Side-chain changes in a minibinder against NTP pyrophosphohydrolase

The target was NTP pyrophosphohydrolase: MTTPTHIVQLNGFARSPLVDVARPYEDQIRFSVRRMDGAKLWAYSLWRAPDGADLLAEIPFSEEYIQCAGDAEGVTVEVRVVDEAGTAHQYTVGKPTGGDDAEPTETIRWDEGRHSTKVHPHEVFSLDEAADLFVAYYRDNHVPSDHTLREI

The starting minibinder was: MEYLDSDELLELGYDLFDKYSKQLDAENRERFYHRFLNFLQFARFSEYTAEEVEAIFRFYFDRAAR

A model of the two together, with the target as the first chain:
């Protein structure tokens, strides 16, 4: 049985390692992201576990991660990256085919409407599209390079 | 495949804990309890079968028993 390599966080507070049960890790990720309804499940985050982590202890946050928030009407996706100098940068992810200078006209809402953000049209993802990004991040520790990153 | 609802999940989780936790010494039982309880809270936002919950219980229990 392999040691878990990744941590999932739901709704900003519920953390668990991905555990090797009957379902492949990629299927577990897709299953959870696809069930976001903006109320019961309104945010999903994923990061690599530290090497040698004590799985019985409280699992700390990582400074590098992917996260999304929203529901079936629209999902925002963000990544956080630490550079060589140790400085964290956070980005909104966008689709490859957009990115003109249009105003951020779209609103993504989550947590029963308690939170929202404005994004550009090419930064709105469906649940299936967000799941694809999370599976790519699980595999490669970054989103596909053809996606846009807007620092926030 | 029959996924547990929140009440069934918690009931199964506590039943498993009741049944097996005395096999752990007090320190390891405390660490296991916090880890497994945290998993149960996490699992309320997802869907697991009884078999999967038992497998996850065993995964953490075996690590706590070492």
């Amino acid at each position: 049985m392999t040691t878990p390599t990744h941590i999932v966080q739901l709704n900003g507070f519920a953390r668990s390692p991905l555990v090797d049960v009957a379902r492949p890790y990629e299927d577990q990720i897709r299953f959870s992201v696809r069930r976001m309804d903006g109320a019961k499940l309104w945010a999903y985050s994923l990061w690599r576990a530290p090497d040698g982590a004590d799985l019985l202890a409280e699992i700390p946050f990582s400074e590098e991660y992917i996260q999304c928030a929203g529901d079936a009407e629209g999902v925002t996706v963000e990544v956080r990256v630490v550079d060589e100098a140790g400085t964290a940068h956070q980005y909104t992810v966008g689709k490859p085919t957009g990115g003109d200078d249009a105003e951020p006209t779209e609103t993504i809402r989550w947590d029963e409407g308690r939170h929202s953000t404005k994004v550009h049209p090419h930064e709105v993802f469906s649940l299936d599209e967000a799941a694809d990004l999370f599976v790519a991040y699980y595999r490669d520790n970054h989103v596909p390079s053809d996606h846009t990153l807007r620092e926030i | 495949m029959e996924y547990l609802d929140s009440d069934e999940l918690l009931e199964l989780g506590y039943d498993l804990f009741d049944k097996y936790s005395k096999q752990l010494d007090a320190e390891n039982r405390e660490r296991f309890y916090h880890r497994f309880l945290n998993f149960l809270q996490f699992a309320r936002f997802s869907e697991y079968t009884a078999e999967e919950v038992e497998a996850i219980f065993r995964f953490y229990f075996d690590r706590a028993a070492r």

All structures and changes in binding described here were computed, not measured.

The first variant changed binder Phe42 to Tyr and Glu52 to Asp, and predicted binding was reduced. Phe42, on helix 2, had lain against the target's Val8, Leu10, Ala14, Arg15 and Ser16, and tyrosine let go of Ala14 and Arg15. Asp52, on helix 3, kept the salt bridge to target Arg23, but binder Arg44 lost its backbone hydrogen bond to target Lys40. The added hydroxyl may have fitted poorly on a largely nonpolar patch.

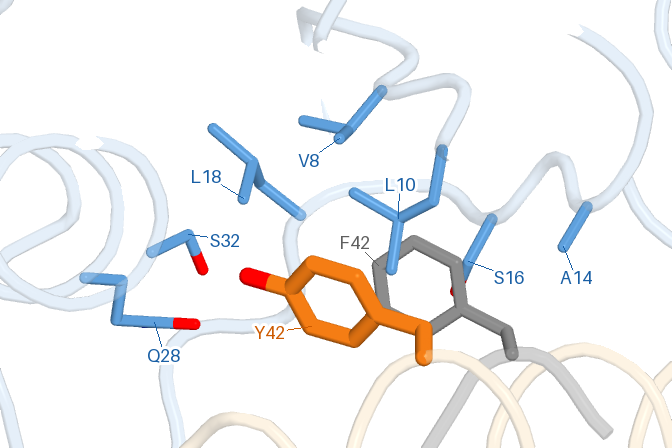
Binder Phe42 to Tyr near target Leu10, Ala14 and Ser16, with the old side chain gray, the new one orange and target residues blue. Throughout, dashed lines are the polar contacts of just the one model drawn; the discussion ignores those that don't recur across predictions.

Changing binder Arg35 to Gln and Ala64 to Pro weakened the modelled interaction. Glutamine stayed against target Leu56 and added hydrogen bonds to the backbone there and at Leu55, while Pro64 lost alanine's faint contact with Leu56. Proline lacks the amide hydrogen that a helix needs, so it may have disturbed the end of helix 3.

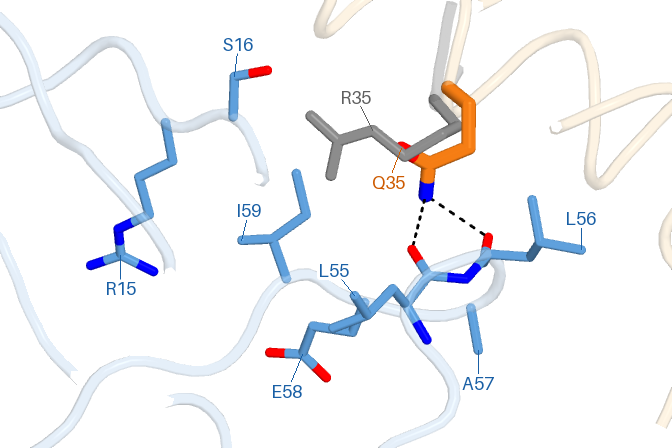
Binder Arg35 to Gln, with target Leu55, Leu56 and Ile59.

With binder Asn38 to His and Glu52 to Gln, predicted binding fell. Position 38 only grazed target Arg15 either way. Gln52 rested against target Ala22 but, being neutral, gave up the salt bridge to Arg23, a plausible source of the loss.

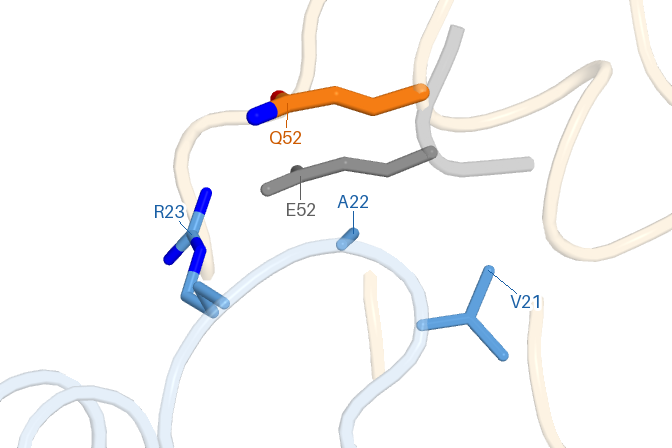
Binder Glu52 to Gln, with target Val21, Ala22 and Arg23.

Binder Arg31 to Tyr, together with Arg63 to Ala, gave a weaker modelled interaction. Arg31, on helix 2, had paired with target Asp54 and leaned on Leu56, whereas tyrosine found no lasting partner. Ala63 settled against target Leu56, apparently without making up the difference.

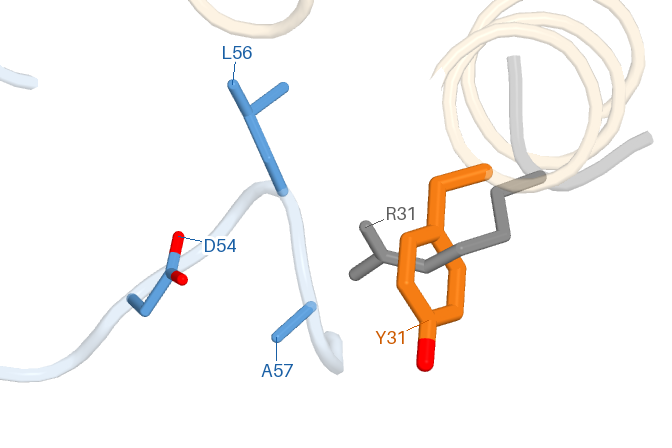
Binder Arg31 to Tyr, with target Asp54, Leu56 and Ala57.

The next variant changed binder Gln41 to Ser, Phe42 to Val and Phe45 to Leu, and predicted binding improved. Ser41 brushed target Ala14 and Arg15, where glutamine had made no lasting contact. Val42 kept phenylalanine's partners except Val8, and Leu45 held Leu10 while giving up Phe13, Ala14 and Lys40. Further along helix 2, binder Asn38 came against target Ser16 and Ile59, and binder Arg35 hydrogen-bonded to the backbone of target Leu56. Smaller side chains may have let the helix seat better against the target's strands. This variant became the parent.

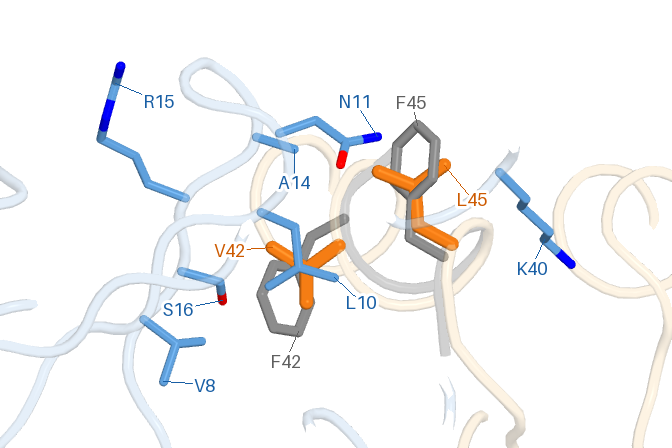
Binder Phe42 to Val and Phe45 to Leu, with target Leu10, Ala14, Arg15 and Ser16.

Binder Phe36 to Val with Glu47 to Asp strengthened the modelled interaction, and both changes were carried forward. Position 36 lay off the interface. Asp47, in the loop between helices 2 and 3, did what glutamate had done: it formed a salt bridge with target Arg35, lay against that residue and Phe31, and made a backbone hydrogen bond to Arg23. Binder Arg63 moved onto target Leu56 and Phe59 left target Met1, but the contacts did not clearly explain the gain.

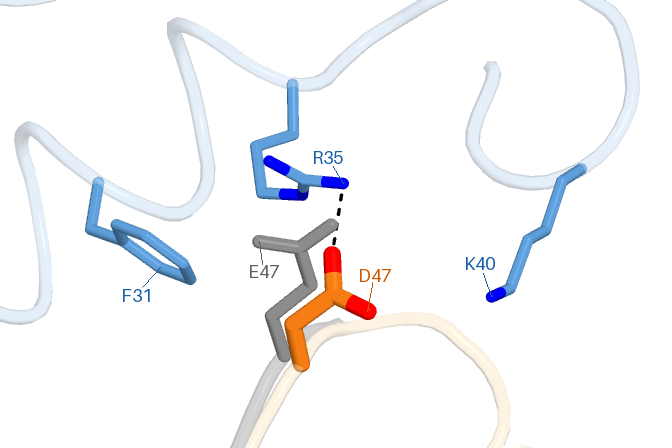
Binder Glu47 to Asp, with target Phe31, Arg35 and Lys40.

Predicted binding dropped sharply when binder Phe39 was changed to Leu and Tyr60 to Ile. Tyr60, on helix 3, had rested on target Leu56, which the shorter isoleucine only skimmed. Position 39 was marginal to target Ser16 before and after, so any cost there may have come from the binder's own packing.

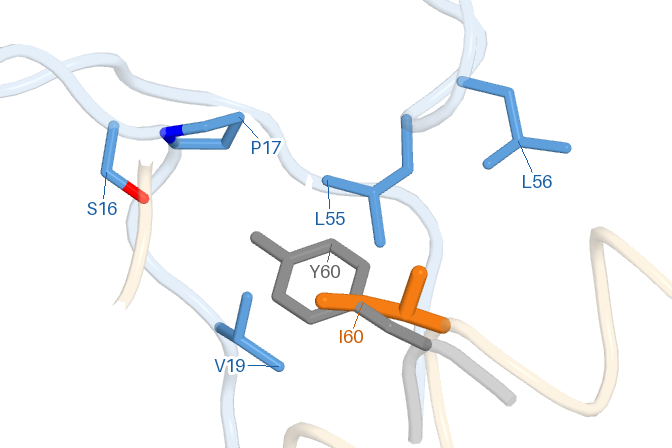
Binder Tyr60 to Ile, with target Val19, Leu55 and Leu56.

A variant with binder Asp47 to Ile, Tyr60 to Phe and Arg63 to Ile reduced predicted binding. Ile47 preserved the packing and the backbone hydrogen bond, but could not pair with the charge of target Arg35. Ile63 stayed on target Leu56, while Phe60 loosened from it. The lost salt bridge was a reasonable suspect, although binder Tyr3 also left target Phe31.

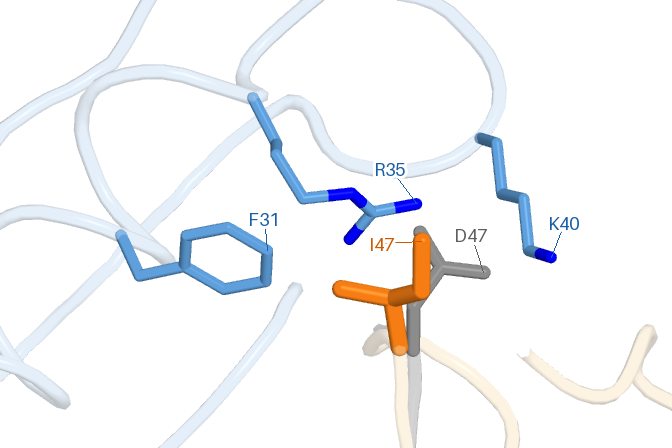
Binder Asp47 to Ile, with target Phe31, Arg35 and Lys40.

Changing binder Ser41 to Phe and Leu45 to Tyr made the modelled interaction much weaker. Phe41 did no more than brush target Ala14. Tyr45 kept target Leu10, traded Asn11 for Lys40 and Leu41, and made a backbone hydrogen bond to target Arg35. Meanwhile binder Tyr3 and Ile56 lost target Phe31 and Val19, respectively, suggesting that the added bulk had shifted the binder.

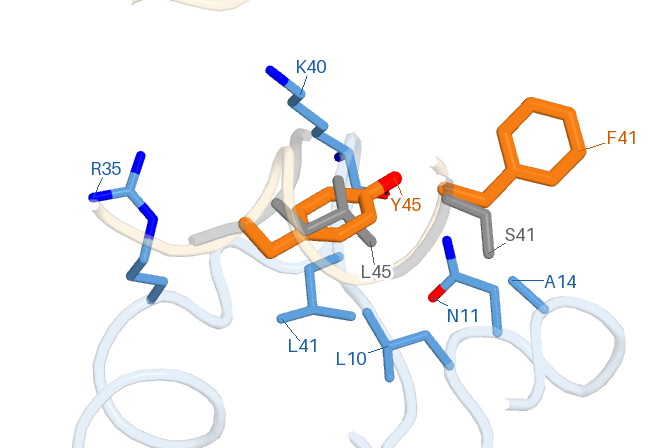
Binder Leu45 to Tyr and Ser41 to Phe, with the old binder laid onto the new pose, near target Leu10, Ala14 and Lys40.

Binder Leu45 to Phe with Ala55 to Phe caused a large fall in predicted binding. Like tyrosine, Phe45 exchanged target Asn11 for Lys40 and Leu41. Phe55, on helix 3, only skirted target Val21 and Ala22 despite its size. Binder Tyr3 again left target Phe31, and binder Arg31 lost its salt bridge to Asp54, so these rings too may have displaced the binder.

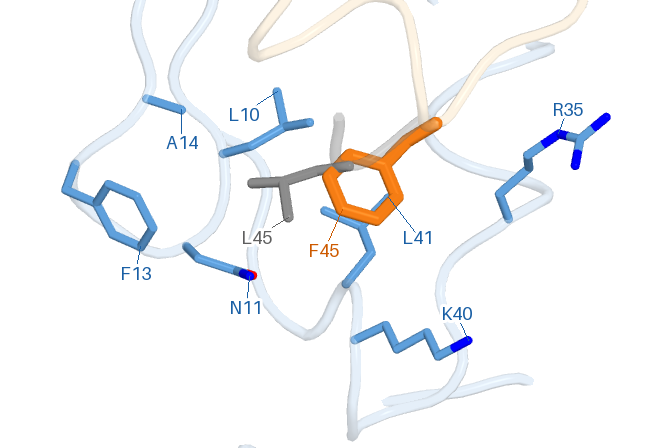
Binder Leu45 to Phe, with target Leu10, Asn11, Lys40 and Leu41.

The modelled interaction was far weaker with binder Tyr3 to Glu and Tyr48 to Arg, both in loops. Tyr3 had lain against target Phe31, and glutamate made no lasting contact. Tyr48 had lightly touched target Arg23 and Gln28, whereas arginine put a positive charge beside Arg23. Lost aromatic packing and charge repulsion could both have contributed.

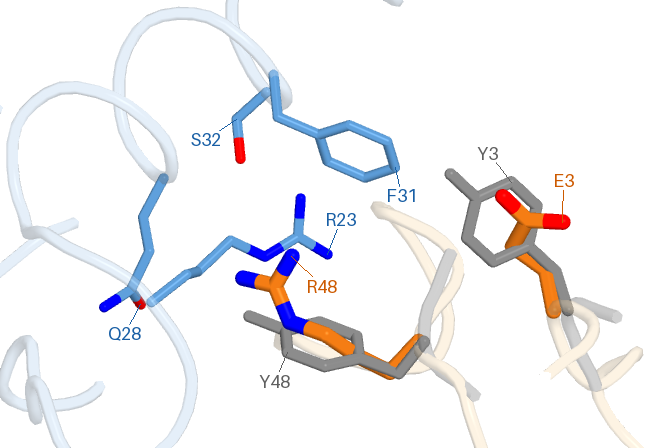
Binder Tyr48 to Arg and Tyr3 to Glu, with target Arg23, Gln28 and Phe31.

Next came binder Ser41 to Thr and Tyr60 to Ser, which greatly reduced predicted binding. Threonine made firmer contact with target Ala14, but Ser60 lost Leu56 altogether. A small polar side chain could not cover that leucine as the ring had, which seemed the likelier cause.

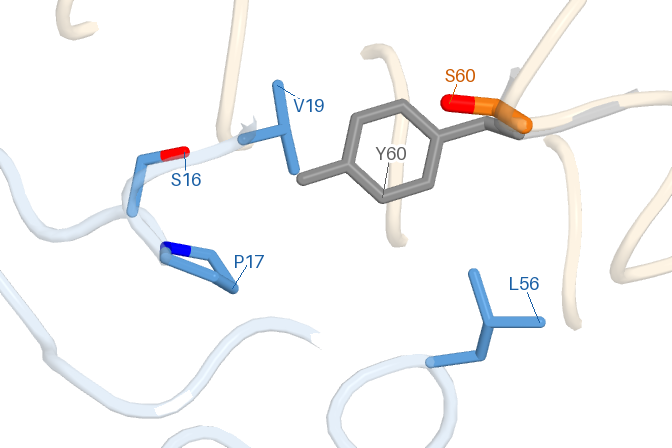
Binder Tyr60 to Ser, with target Pro17, Val19 and Leu56.

With binder Phe39 to Ile and Leu45 to Val, the modelled interaction weakened markedly. Ile39 remained at the fringe of target Ser16, and Val45 kept Leu10 but no longer reached Asn11. Binder Asp47 gained a salt bridge to target Lys40 yet lost its backbone hydrogen bond to Arg23, and binder Asn38 and Ile56 also lost packing. Both new side chains were smaller and beta-branched, which may have unsettled helix 2.

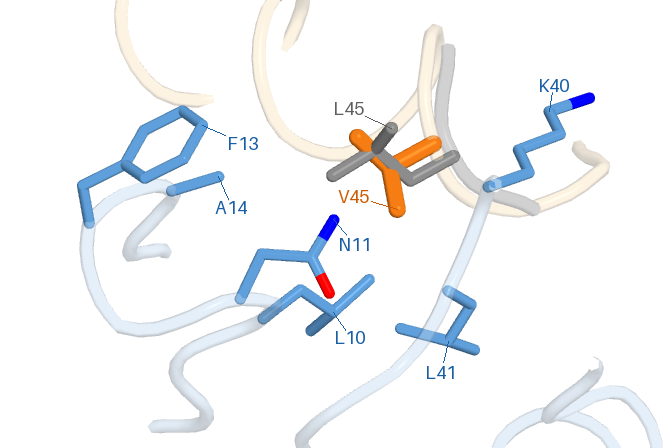
Binder Leu45 to Val, with target Leu10, Asn11 and Phe13.

Binder Leu45 to Met and Ser46 to His lowered predicted binding steeply. Methionine added target Phe13 to leucine's partners. In the adjoining loop, serine had been only loosely near target Phe31, Ser32 and Lys40, while histidine pressed against Leu10, Phe31 and Ser32 and hydrogen-bonded to Ser32. These local gains came with the loss of binder Tyr3 from target Phe31 and of the salt bridge to target Asp54, perhaps through crowding.

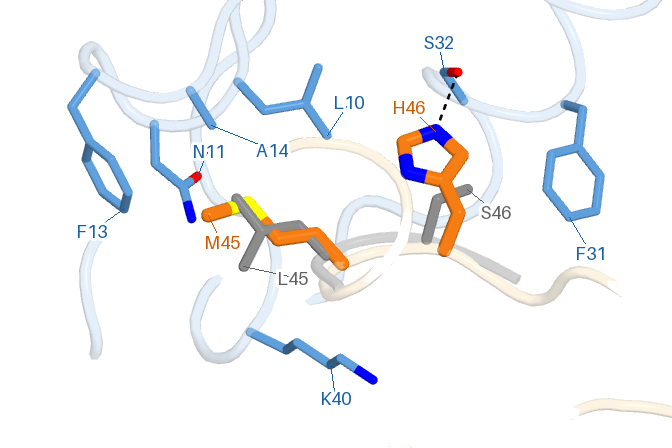
Binder Leu45 to Met and Ser46 to His, with target Leu10, Phe13, Phe31 and Ser32.

Changing binder Arg44 to Ala and Phe59 to Tyr improved predicted binding, and this variant became the parent. Tyr59, on helix 3, retained target Pro4, Val19 and Val21 and also reached Met1. Position 44 stayed at the edge of target Lys40, so alanine removed a nearby like charge at little cost in contact. Either change could have helped. The gain came even though binder Arg31 lost its salt bridge to target Asp54 and binder Ile56 left target Val19.

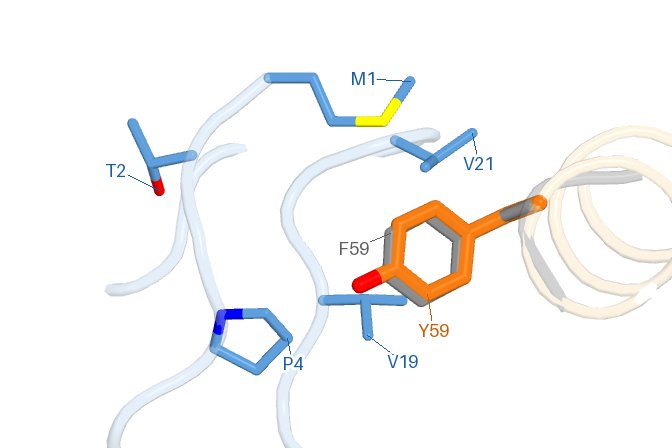
Binder Phe59 to Tyr, with target Met1, Pro4, Val19 and Val21.

Binder Ala55 to Val with Arg63 to Lys left predicted binding essentially unchanged. Valine made fuller contact with target Val21, and lysine lay against Leu56 as arginine had, presumably through its similar aliphatic stem. The parent was retained.

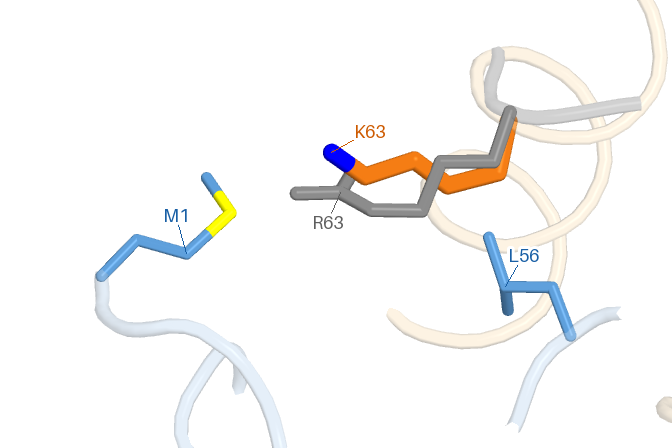
Binder Arg63 to Lys, with target Met1 and Leu56.

The best design therefore carried Phe36 to Val, Gln41 to Ser, Phe42 to Val, Arg44 to Ala, Phe45 to Leu, Glu47 to Asp and Phe59 to Tyr. Its predicted binding was far better than that of the starting design, and its interface was modelled with confidence.

Its sequence was: MEYLDSDELLELGYDLFDKYSKQLDAENRERFYHRVLNFLSVAALSDYTAEEVEAIFRYYFDRAAR

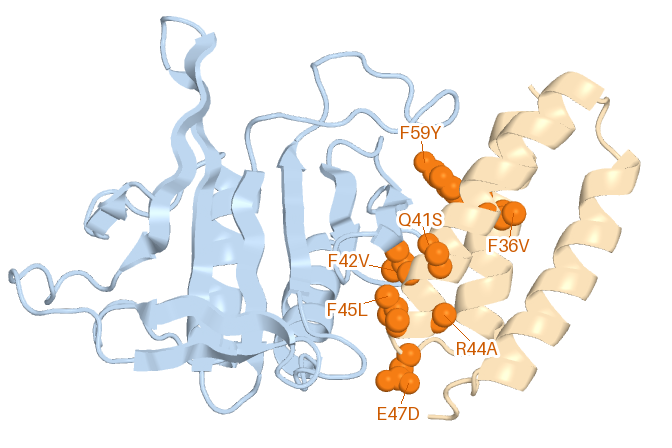
The final complex, with the target pale blue, the binder pale orange and side chains that differ from the start as orange spheres.

Every variant combined changes, so preferences at single positions remain inferences. Against the target's strands, from Leu10 to Ser16, the predictions favored modest side chains on binder helix 2: serine at 41, valine at 42 and leucine at 45, beside a small serine at 46. They also favored acidic residues at binder positions 47 and 52, facing target Arg35 and Arg23. Aromatic rings suited other places, with binder Tyr59 over target Met1, Pro4, Val19 and Val21, and binder Tyr3 against target Phe31. Binder Ile56 added nonpolar contact with target Val21, while binder Arg31, Arg35 and Arg63 covered target Leu56 and Asn38 lay against target Ser16 and Ile59.

The predictions argued against extra bulk at binder positions 41, 45 and 46, shortening Leu45, removing either acidic charge, and placing a positive charge next to target Arg23. They also favored keeping binder Phe39 and Tyr60, although neither was a main contact in the final model. New local contacts often came with weaker predicted binding when others were lost across the interface.